# Questions on an antibody Fv against a Streptomyces ricin B lectin domain-containing protein

The target, a ricin B lectin domain-containing protein from Streptomyces (possibly one domain of it): MSNGVLSTYAATGSYVMVNYYRASGGSLTARLGHERNGTNSWWAYENMSTVPRHYSQQRSLTASCSVIIGKLYTSSGATYATPPVDPC

The starting Fv, numbered sequentially along each chain: VH: QVQLVQSGAEVKKPGSSVKVSCKASGYTSTKLAISWVRQAPGQGLEYLGYIVISENLTNYNEKFKGRVTITADKSTSTAYMELSSLRSEDTAVYYCARHRLRRSSSYGLDVWGQGTMVTVSS VL: DVVMTQSPLSLPVTLGQPASISCRSSQSLLTPIGENLLNWFQQRPGQSPRRLIYKASNRDSGVPDRFSGSGSGTDFTLKISRVEAEDVGVYYCMQHATQLFTFGQGTKLEIK

Structure prediction before any mutation:
Amino acid sequence: MSNGVLSTYAATGSYVMVNYYRASGGSLTARLGHERNGTNSWWAYENMSTVPRHYSQQRSLTASCSVIIGKLYTSSGATYATPPVDPC
Amino acid sequence: QVQLVQSGAEVKKPGSSVKVSCKASGYTSTKLAISWVRQAPGQGLEYLGYIVISENLTNYNEKFKGRVTITADKSTSTAYMELSSLRSEDTAVYYCARHRLRRSSSYGLDVWGQGTMVTVSS
Amino acid sequence: DVVMTQSPLSLPVTLGQPASISCRSSQSLLTPIGENLLNWFQQRPGQSPRRLIYKASNRDSGVPDRFSGSGSGTDFTLKISRVEAEDVGVYYCMQHATQLFTFGQGTKLEIK
């Protein structure tokens, strides 16, 4: 992912935030999401064409100490992922 | 203190497979992630992929997709890297390294194994 | 892929003199909480790599204070204030902001 930095923050076993710091590039429609225990969960698609800009989503989850992977899924079908993070 | 101890050197023929083990000792957490890195003679470091042992969660460098398989035995805290369809250019020292998981990122590759020389020759 | 570019690739240094190694990333390594996901490693001849610096500027335990790291975003520097004979080896930067960890090409430090 050359146009920006995707990062994940998780805490207390129940909180996740996924961030895309987009520095360059043209039109982009994409959604942020996360994976835990093999299950993907996605936020809505959003227009990420504005650069430079921080795109962010966060939510509370059912408490668990399983690792979380932050994700970005583009309308063209490409998936990008962060390294796993330990929410506990 | 955490230590990573790898299996011994291997000499292999082209077309065969090699499986290198990496045993972690002194570790008390279930959130162990083991990465694999190789170094061809006189060359730099190349990342192969990782496994989160507690969840059997893997990710691979696409360059090696289909040829590298990383597995683990949680009960013995041992990770394995298997490379198939070996070629002469796979001759390298193969290292395992730990990366500790944290809430926003891991502490990348803080402990390294001693390395396993794999020689592929006819 | 995040490309890591080191300079110089070969670094002959007189004992006791300073050394400086540059590392440039093709994308920013700075996280939302202000951390740079950039590590420096030393590989002495015949040995495994050893982490020297994590998060761009933090020395690992047991690393001499003559080693320091600096920089942020895309440009990073490893400095050795006074080179000693034991510092001979190859130095690598590595990013771990993406799932595919990538290394610089390495800088071979030699005593001249």
């Amino acid at each position: 992912m050359s146009n920006g930095v995707l990062s994940t923050y998780a805490a207390t076993g129940s909180y996740v935030m996924v961030n895309y710091y987009r520095a360059s590039g043209g039109s982009l429609t994409a959604r942020l999401g996360h994976e835990r225990n093999g299950t993907n969960s996605w936020w809505a698609y959003e227009n990420m064409s504005t650069v430079p800009r921080h795109y962010s989503q966060q939510r509370s989850l059912t408490a668990s100490c399983s690792v979380i992977i932050g994700k970005l899924y583009t309308s063209s079908g490409a998936t990008y992922a962060t390294p796993p993070v330990d929410p506990c | 203190q955490v230590q990573l101890v790898q299996s011994g050197a291997e000499v292999k023929k082209p077309g065969s497979s090699v499986k290198v083990s990496c045993k972690a000792s002194g570790y008390t957490s279930t959130k162990l992630a083991i990465s694999w890195v190789r170094q061809a003679p006189g060359q730099g470091l190349e990342y192969l992929g990782y496994i989160v042992i507690s969840e059997n969660l893997t990710n691979y460098n696409e360059k090696f997709k289909g040829r590298v398989t990383i597995t683990a035995d949680k009960s013995t805290s041992t990770a394995y890297m298997e490379l198939s369809s070996l070629r002469s250019e796979d001759t390298a020292v193969y290292y395992c390294a730990r990366h500790r998981l944290r809430r926003s990122s891991s502490y990348g590759l803080d402990v390294w194994g001693q390395g396993t020389m794999v020689t592929v020759s006819s | 892929d995040v490309v890591m570019t080191q300079s110089p690739l070969s670094l002959p240094v007189t004992l006791g003199q300073p050394a400086s190694i540059s590392c440039r990333s093709s994308q920013s390594l700075l996280t939302p909480i202000g951390e740079n996901l950039l590590n420096w490693f030393q590989q002495r001849p015949g040995q495994s790599p050893r982490r020297l610096i994590y998060k761009a500027s933090n020395r690992d335990s047991g690393v001499p204070d003559r080693f320091s790291g600096s920089g942020s975003g895309t440009d990073f520097t490893l400095k050795i204030s006074r080179v000693e004979a034991e510092d001979v080896g190859v130095y690598y930067c590595m990013q771990h902001a993406t799932q595919l960890f990538t290394f610089g090409q390495g800088t071979k430090l030699e005593i001249k």

All structures and outcomes here come from computational prediction, not from an assay.

## Heavy CDR2 and light CDR3

Q: Heavy Tyr50 rests on target Pro84, while heavy Glu55 lies against target Ser66 and Val67 and hydrogen-bonds to the latter's backbone. Is the Fv predicted to bind better with heavy p.Tyr50Phe and p.Glu55Gln?

A: No, worse, so the starting design stays. The complex cannot be modelled reliably, leaving its contacts unknown. Losing the tyrosine hydroxyl or the glutamate charge could matter, but this design cannot separate the two.

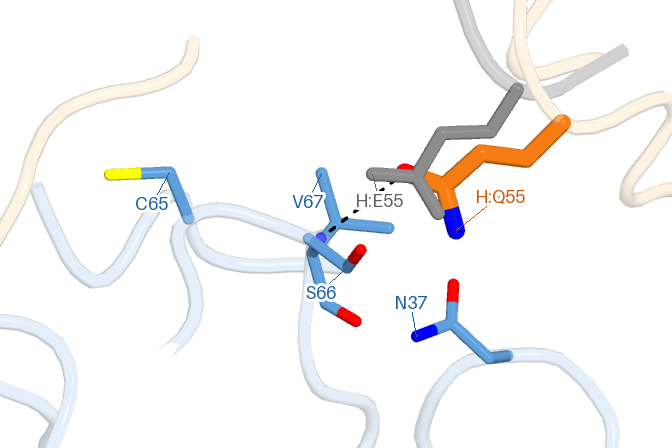
Heavy p.Glu55Gln, with the old side chain gray, the new one orange, and target Asn37, Cys65, Ser66 and Val67 blue. Here and below, any dashes link polar atoms that lie close in one sampled model; the discussion ignores those that don't recur across predictions.

Q: Light Gln99 runs along target Ala81, Thr82 and Pro83, hydrogen-bonding to the Thr82 backbone. Does light p.Gln99Ser make this a weaker binder in the prediction?

A: Yes, weaker, and the replacement is dropped. Again no trustworthy pose emerges. Serine can form hydrogen bonds, but is probably too short to reach the backbone as glutamine does.

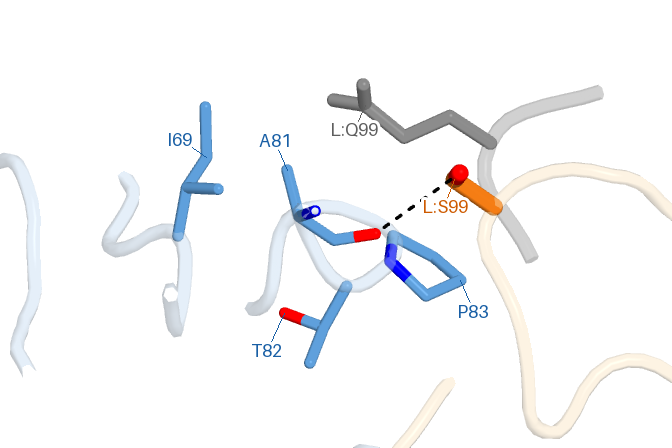
Light p.Gln99Ser beside target Ile69, Ala81, Thr82 and Pro83.

## Light CDR1 and the CDR3 loops

Q: Light Pro32 sits against Asn19 and Tyr21 in a target strand. Does the light p.Pro32Val design gain or lose affinity?

A: It gains predicted affinity and becomes the best design so far. Valine keeps both contacts, reaches target His54, and hydrogen-bonds through its own backbone to target Tyr21. Light Gln27 also picks up target Val5, and light Ile33 meets target Tyr9. Removing proline frees a backbone NH and relaxes the loop, which may let it settle against the strands.

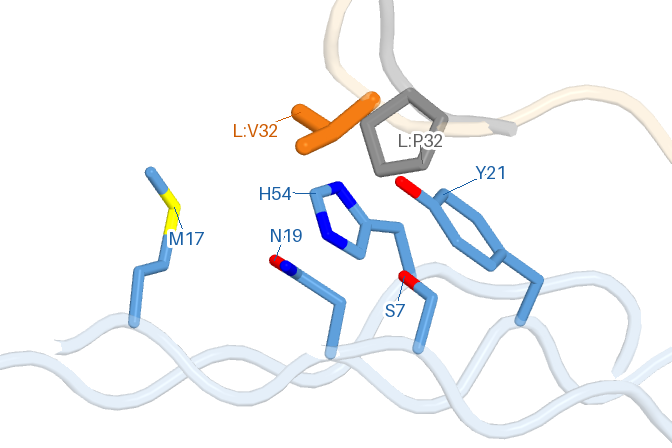
Light p.Pro32Val among target Ser7, Met17, Asn19, Tyr21 and His54.

Q: Heavy Leu101, in CDR3, only grazes target Val67, Pro84 and Asp86. Frankly, is heavy p.Leu101Tyr bad news for binding?

A: Yes, predicted binding suffers badly, so leucine stays. The tyrosine lies against target Val85, and heavy Arg103 gains a backbone-to-backbone hydrogen bond with target Asp86. These additions do not explain the loss, though the large ring may fit poorly here.

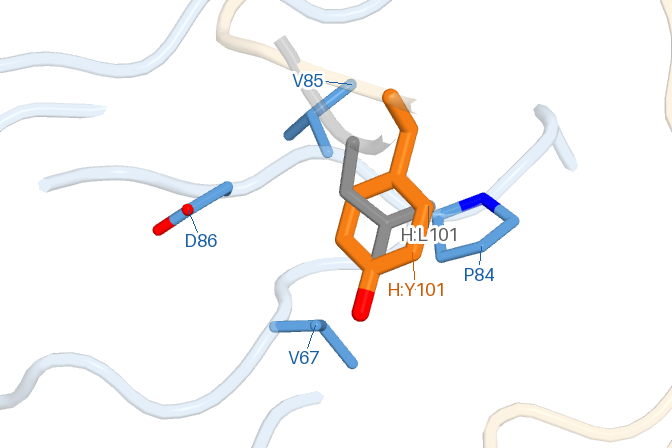
Heavy p.Leu101Tyr with target Val67, Pro84, Val85 and Asp86.

Q: Light Ile33 leans on target Tyr9. What happens to binding if we go with light p.Ile33Phe?

A: It is predicted to improve, and light Phe33 joins Val32 in the best design so far. The partner is still target Tyr9, but a flat aromatic ring probably meets it more broadly than branched isoleucine can.

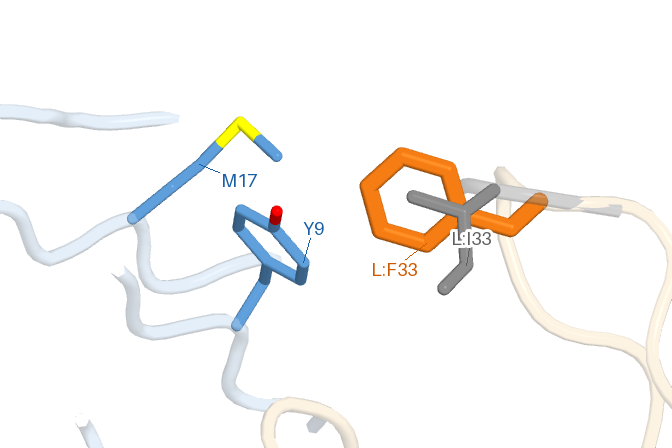
Light p.Ile33Phe near target Tyr9 and Met17.

Q: Heavy His99, in CDR3, has no lasting target contact, while light Gln99 touches target Ala81 and Thr82 and bonds to the latter's backbone. Are heavy p.His99Thr and light p.Gln99Tyr together a gain, a loss or a wash?

A: A predicted loss, and neither is kept. The threonine finds no steady partner either. The tyrosine loses the hydrogen bond and merely brushes target Ala81 through Pro83, although light Gln27 now rests against target Gly4. A need for glutamine's hydrogen bond would fit both this and the serine design, but the heavy replacement may share the blame.

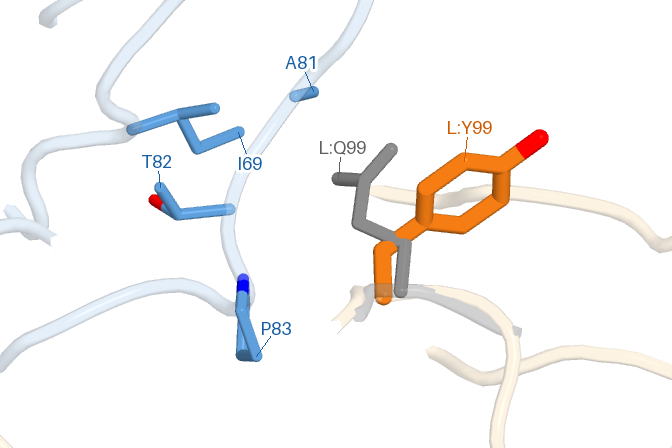
Light p.Gln99Tyr with target Ile69, Ala81, Thr82 and Pro83.

Q: Heavy Arg103 lies along target Tyr9, Ala10 and Ala11, pairing backbones with Ala10, and light Thr31 has no steady target partner. Does the Fv bind better with heavy p.Arg103Asp and light p.Thr31Tyr?

A: No, it is predicted to bind worse, and both are discarded. Aspartate loses target Ala11 and the backbone pairing, though it still touches Tyr9 and Ala10 and bonds to the Ala10 backbone. The new tyrosine meets target Ser7 and bonds to the Thr8 backbone.

Elsewhere, heavy Lys31 gains target Ser66, but heavy Arg102 loses its backbone bond with target Asp86 and light Val32 leaves target His54. A short acid replacing a long base may unsettle heavy CDR3, although neither replacement is tested alone.

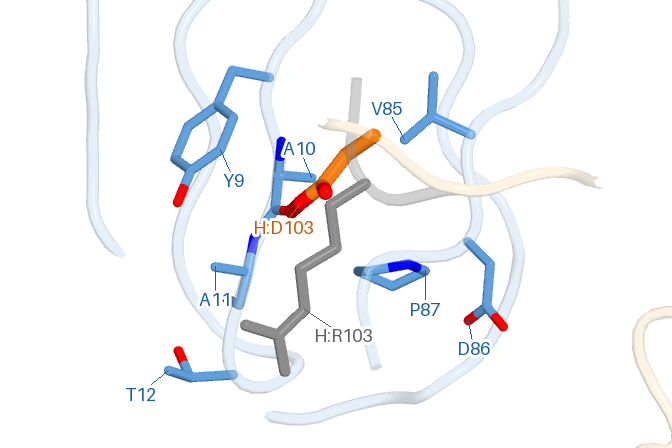
Heavy p.Arg103Asp with target Tyr9 through Thr12 and Val85 through Pro87.

## Heavy CDR2 and the target loop at Val67

Q: Heavy Glu55 still touches target Ser66 and Val67, with a hydrogen bond to the Val67 backbone. Does heavy p.Glu55His make the Fv a weaker binder?

A: Yes, far weaker in the prediction, so glutamate stays. Histidine keeps the contact and hydrogen bond with target Val67 but loses Ser66. A hydrogen bond alone seems insufficient; glutamate's charge or shape probably matters too.

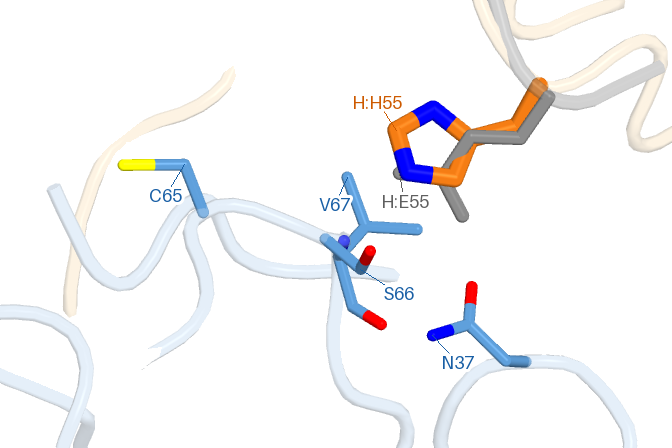
Heavy p.Glu55His beside target Asn37, Cys65, Ser66 and Val67.

Q: Take that same glutamate, against target Ser66 and Val67. Can you tell whether the heavy p.Glu55Ser design gains or loses affinity?

A: It loses a great deal of predicted affinity and is set aside. Serine makes only glancing contact with target Val67, without the hydrogen bond, and heavy Lys31 loses its own contact with that valine. Serine probably cannot span the gap.

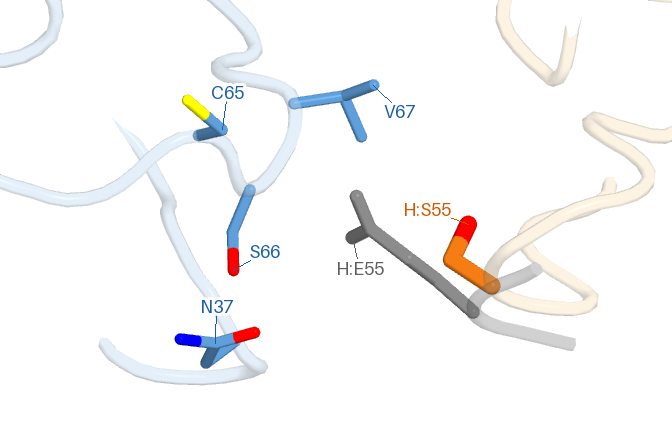
Heavy p.Glu55Ser near target Asn37 and Cys65 through Val67.

## The light loops and heavy CDR3

Q: Light Ala97, in CDR3, just skims target Leu6 and Pro83. Is light p.Ala97Arg bad news for binding?

A: Yes, modelled binding suffers, and alanine remains. Arginine reaches target Val5, while light Val32 loses target His54. Accommodating a long, charged side chain may shift the neighbouring loop.

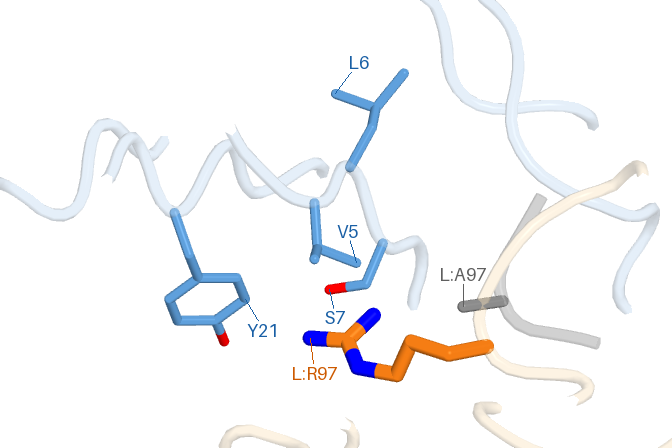
Light p.Ala97Arg with target Val5, Leu6, Ser7 and Tyr21.

Q: Heavy Ser105 lightly brushes target Thr8, Pro83 and Val85, and light Val32 now rests on target His54. What happens to binding with heavy p.Ser105Pro and light p.Val32Phe?

A: Predicted binding improves, and both enter the best design so far. Proline only grazes target Thr8 and Val85, while phenylalanine covers target Asn19 as well as His54. Light Gln27 adds a hydrogen bond to the backbone of target Ser2. The ring may fill space and the proline may stiffen its loop, but neither can be credited alone.

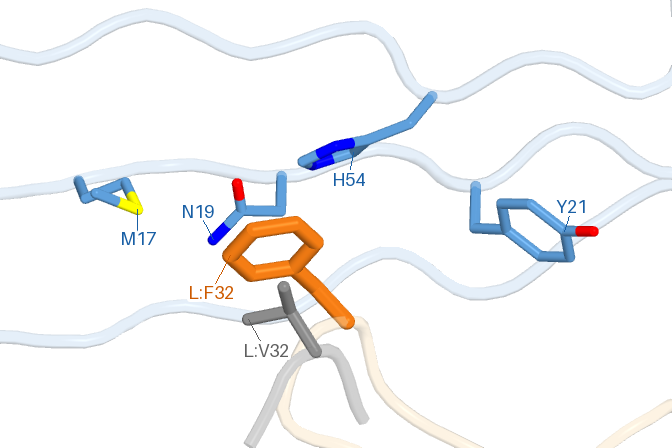
Light p.Val32Phe among target Met17, Asn19, Tyr21 and His54.

Q: Light Phe101, in CDR3, scarcely reaches target Pro83. A quick check on light p.Phe101Tyr: gain, loss or wash?

A: A wash, by prediction, so phenylalanine stays. Tyrosine makes the same faint contact, and its added hydroxyl apparently finds nothing useful to do.

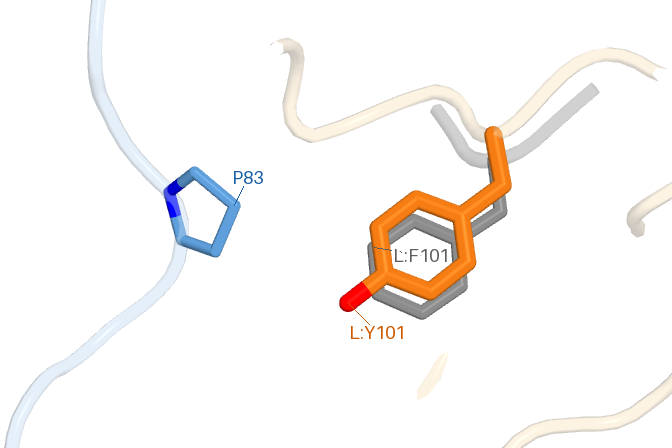
Light p.Phe101Tyr beside target Pro83.

Q: Light Ala56, in CDR2, makes no consistent contact with the target. Does the Fv bind better with light p.Ala56Gly?

A: Yes, it is predicted to, and this becomes the best design so far. Glycine has no steady contact either, and light Gln27 loses its bond to target Ser2, so the contacts do not explain the gain. An indirect effect of glycine's backbone freedom is one possibility.

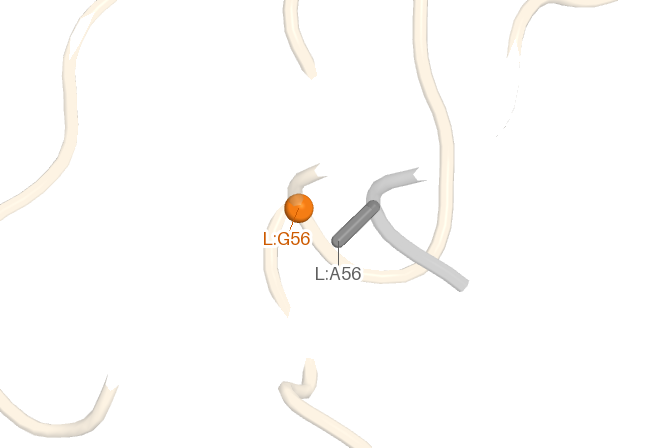
Light p.Ala56Gly, with no target residue close enough to be drawn.

## Heavy CDR2 and light CDR1

Q: Heavy Glu55 holds target Ser66 and Val67 as before. Light Gln27 touches target Met1 and Ser2 and bonds to the backbones of Met1 and Gly4. Do heavy p.Glu55Ile and light p.Gln27Ser make a weaker binder?

A: Yes, the prediction is much weaker, and neither is carried forward. There is no dependable pose to inspect. Isoleucine's side chain cannot hydrogen-bond and serine has little reach, so either or both could be responsible.

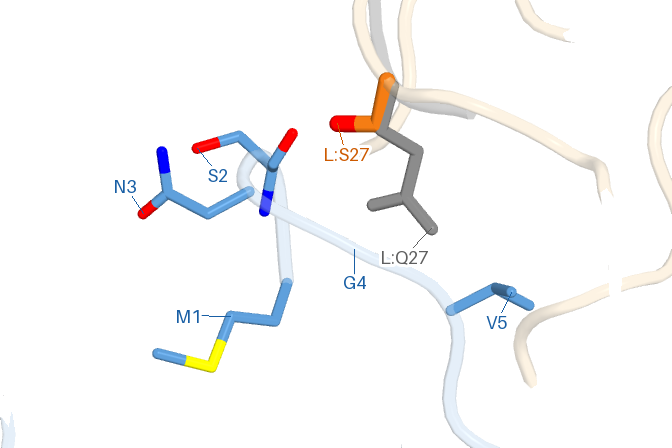
Light p.Gln27Ser, laid onto the earlier design's pose, with target Met1 through Val5.

Q: Light Phe33 now lies against both Tyr9 and Met17 of the target. Does light p.Phe33Ile, which restores the starting residue, gain or lose affinity?

A: It loses predicted affinity, so phenylalanine is retained. Isoleucine gives up both partners and only brushes target Tyr21. Light Gln27 also leaves target Ser2, although heavy Lys31 gains target Val67 and the light Phe32 backbone bonds to target Tyr21. Comparisons in both directions now suggest that a ring suits this spot.

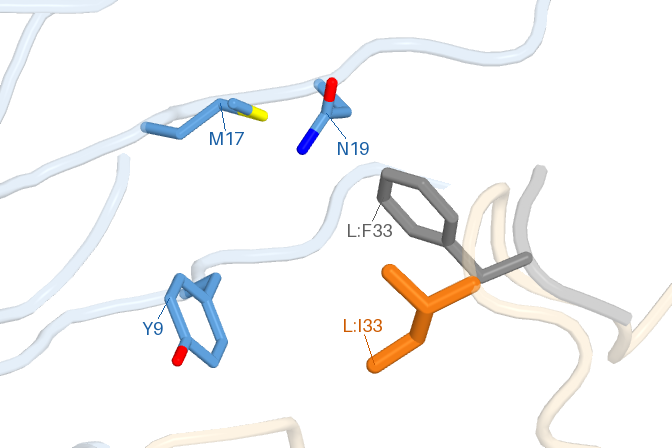
Light p.Phe33Ile with target Tyr9, Met17 and Asn19.

Q: Heavy Glu55 presents a negative charge to target Ser66 and Val67, bonding to the latter's backbone. What happens if heavy p.Glu55Arg reverses that charge?

A: Predicted binding gets far weaker, and glutamate stays. Arginine loses the hydrogen bond and hardly meets target Val67, though heavy Leu101 gains target Asp86. As the other replacements here also suggest, this loop probably favors a carboxylate of glutamate's reach, well suited to accepting a backbone hydrogen bond.

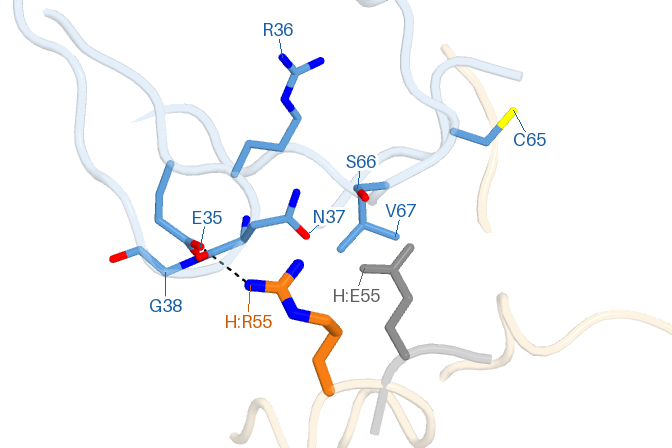
Heavy p.Glu55Arg with target Glu35 through Gly38 and Cys65 through Val67.

## The whole interface

The best design overall carries heavy p.Ser105Pro and light p.Pro32Phe (by way of valine), p.Ile33Phe and p.Ala56Gly. It is predicted to bind far better than the start, and its interface is modelled with confidence.

Its sequence: VH: QVQLVQSGAEVKKPGSSVKVSCKASGYTSTKLAISWVRQAPGQGLEYLGYIVISENLTNYNEKFKGRVTITADKSTSTAYMELSSLRSEDTAVYYCARHRLRRSPSYGLDVWGQGTMVTVSS VL: DVVMTQSPLSLPVTLGQPASISCRSSQSLLTFFGENLLNWFQQRPGQSPRRLIYKGSNRDSGVPDRFSGSGSGTDFTLKISRVEAEDVGVYYCMQHATQLFTFGQGTKLEIK

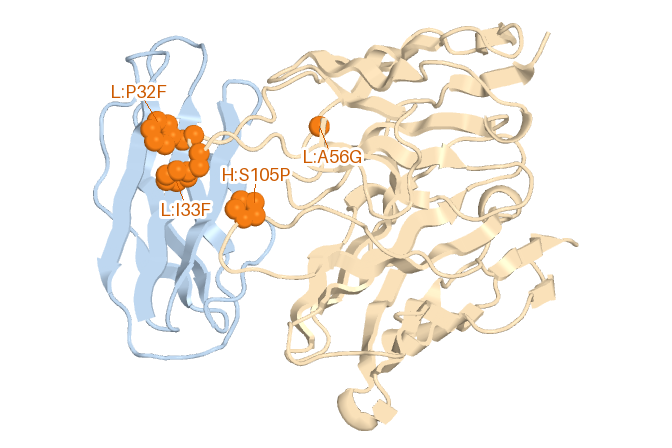
The final complex, with the target pale blue, the binder pale orange, and side chains that differ from the start as orange spheres.

What does this target want from a binder? The predictions favor long polar side chains that reach its backbone. Heavy Glu55 at target Val67 is the clearest case, followed by light Gln99 at target Thr82. Heavy Lys31 likewise bonds to target Cys65, light Gln27 to target Met1 and Gly4, and heavy Arg103 to target Cys88, though none of these three is tested alone. Heavy Arg102 and Arg103 also pair backbones with target Asp86 and Ala10, respectively.

Against the target's strands, the predictions favor aromatic rings: light Phe33 on target Tyr9 and Met17, and light Phe32 on target Tyr21 and His54. Light Phe32 is supported only together with heavy Pro105, which ends up beside heavy Ser104 on target Tyr9. Heavy Tyr50, Val52 and Leu101 give target Pro84 a hydrophobic surround, and light Gly56 is favored without steady contact.

The predictions argue against replacing heavy Glu55 or light Gln99, returning to proline at light 32 or isoleucine at light 33, and introducing tyrosine at heavy 101 or arginine at light 97. Both of those larger side chains find a new contact, yet predicted binding falls.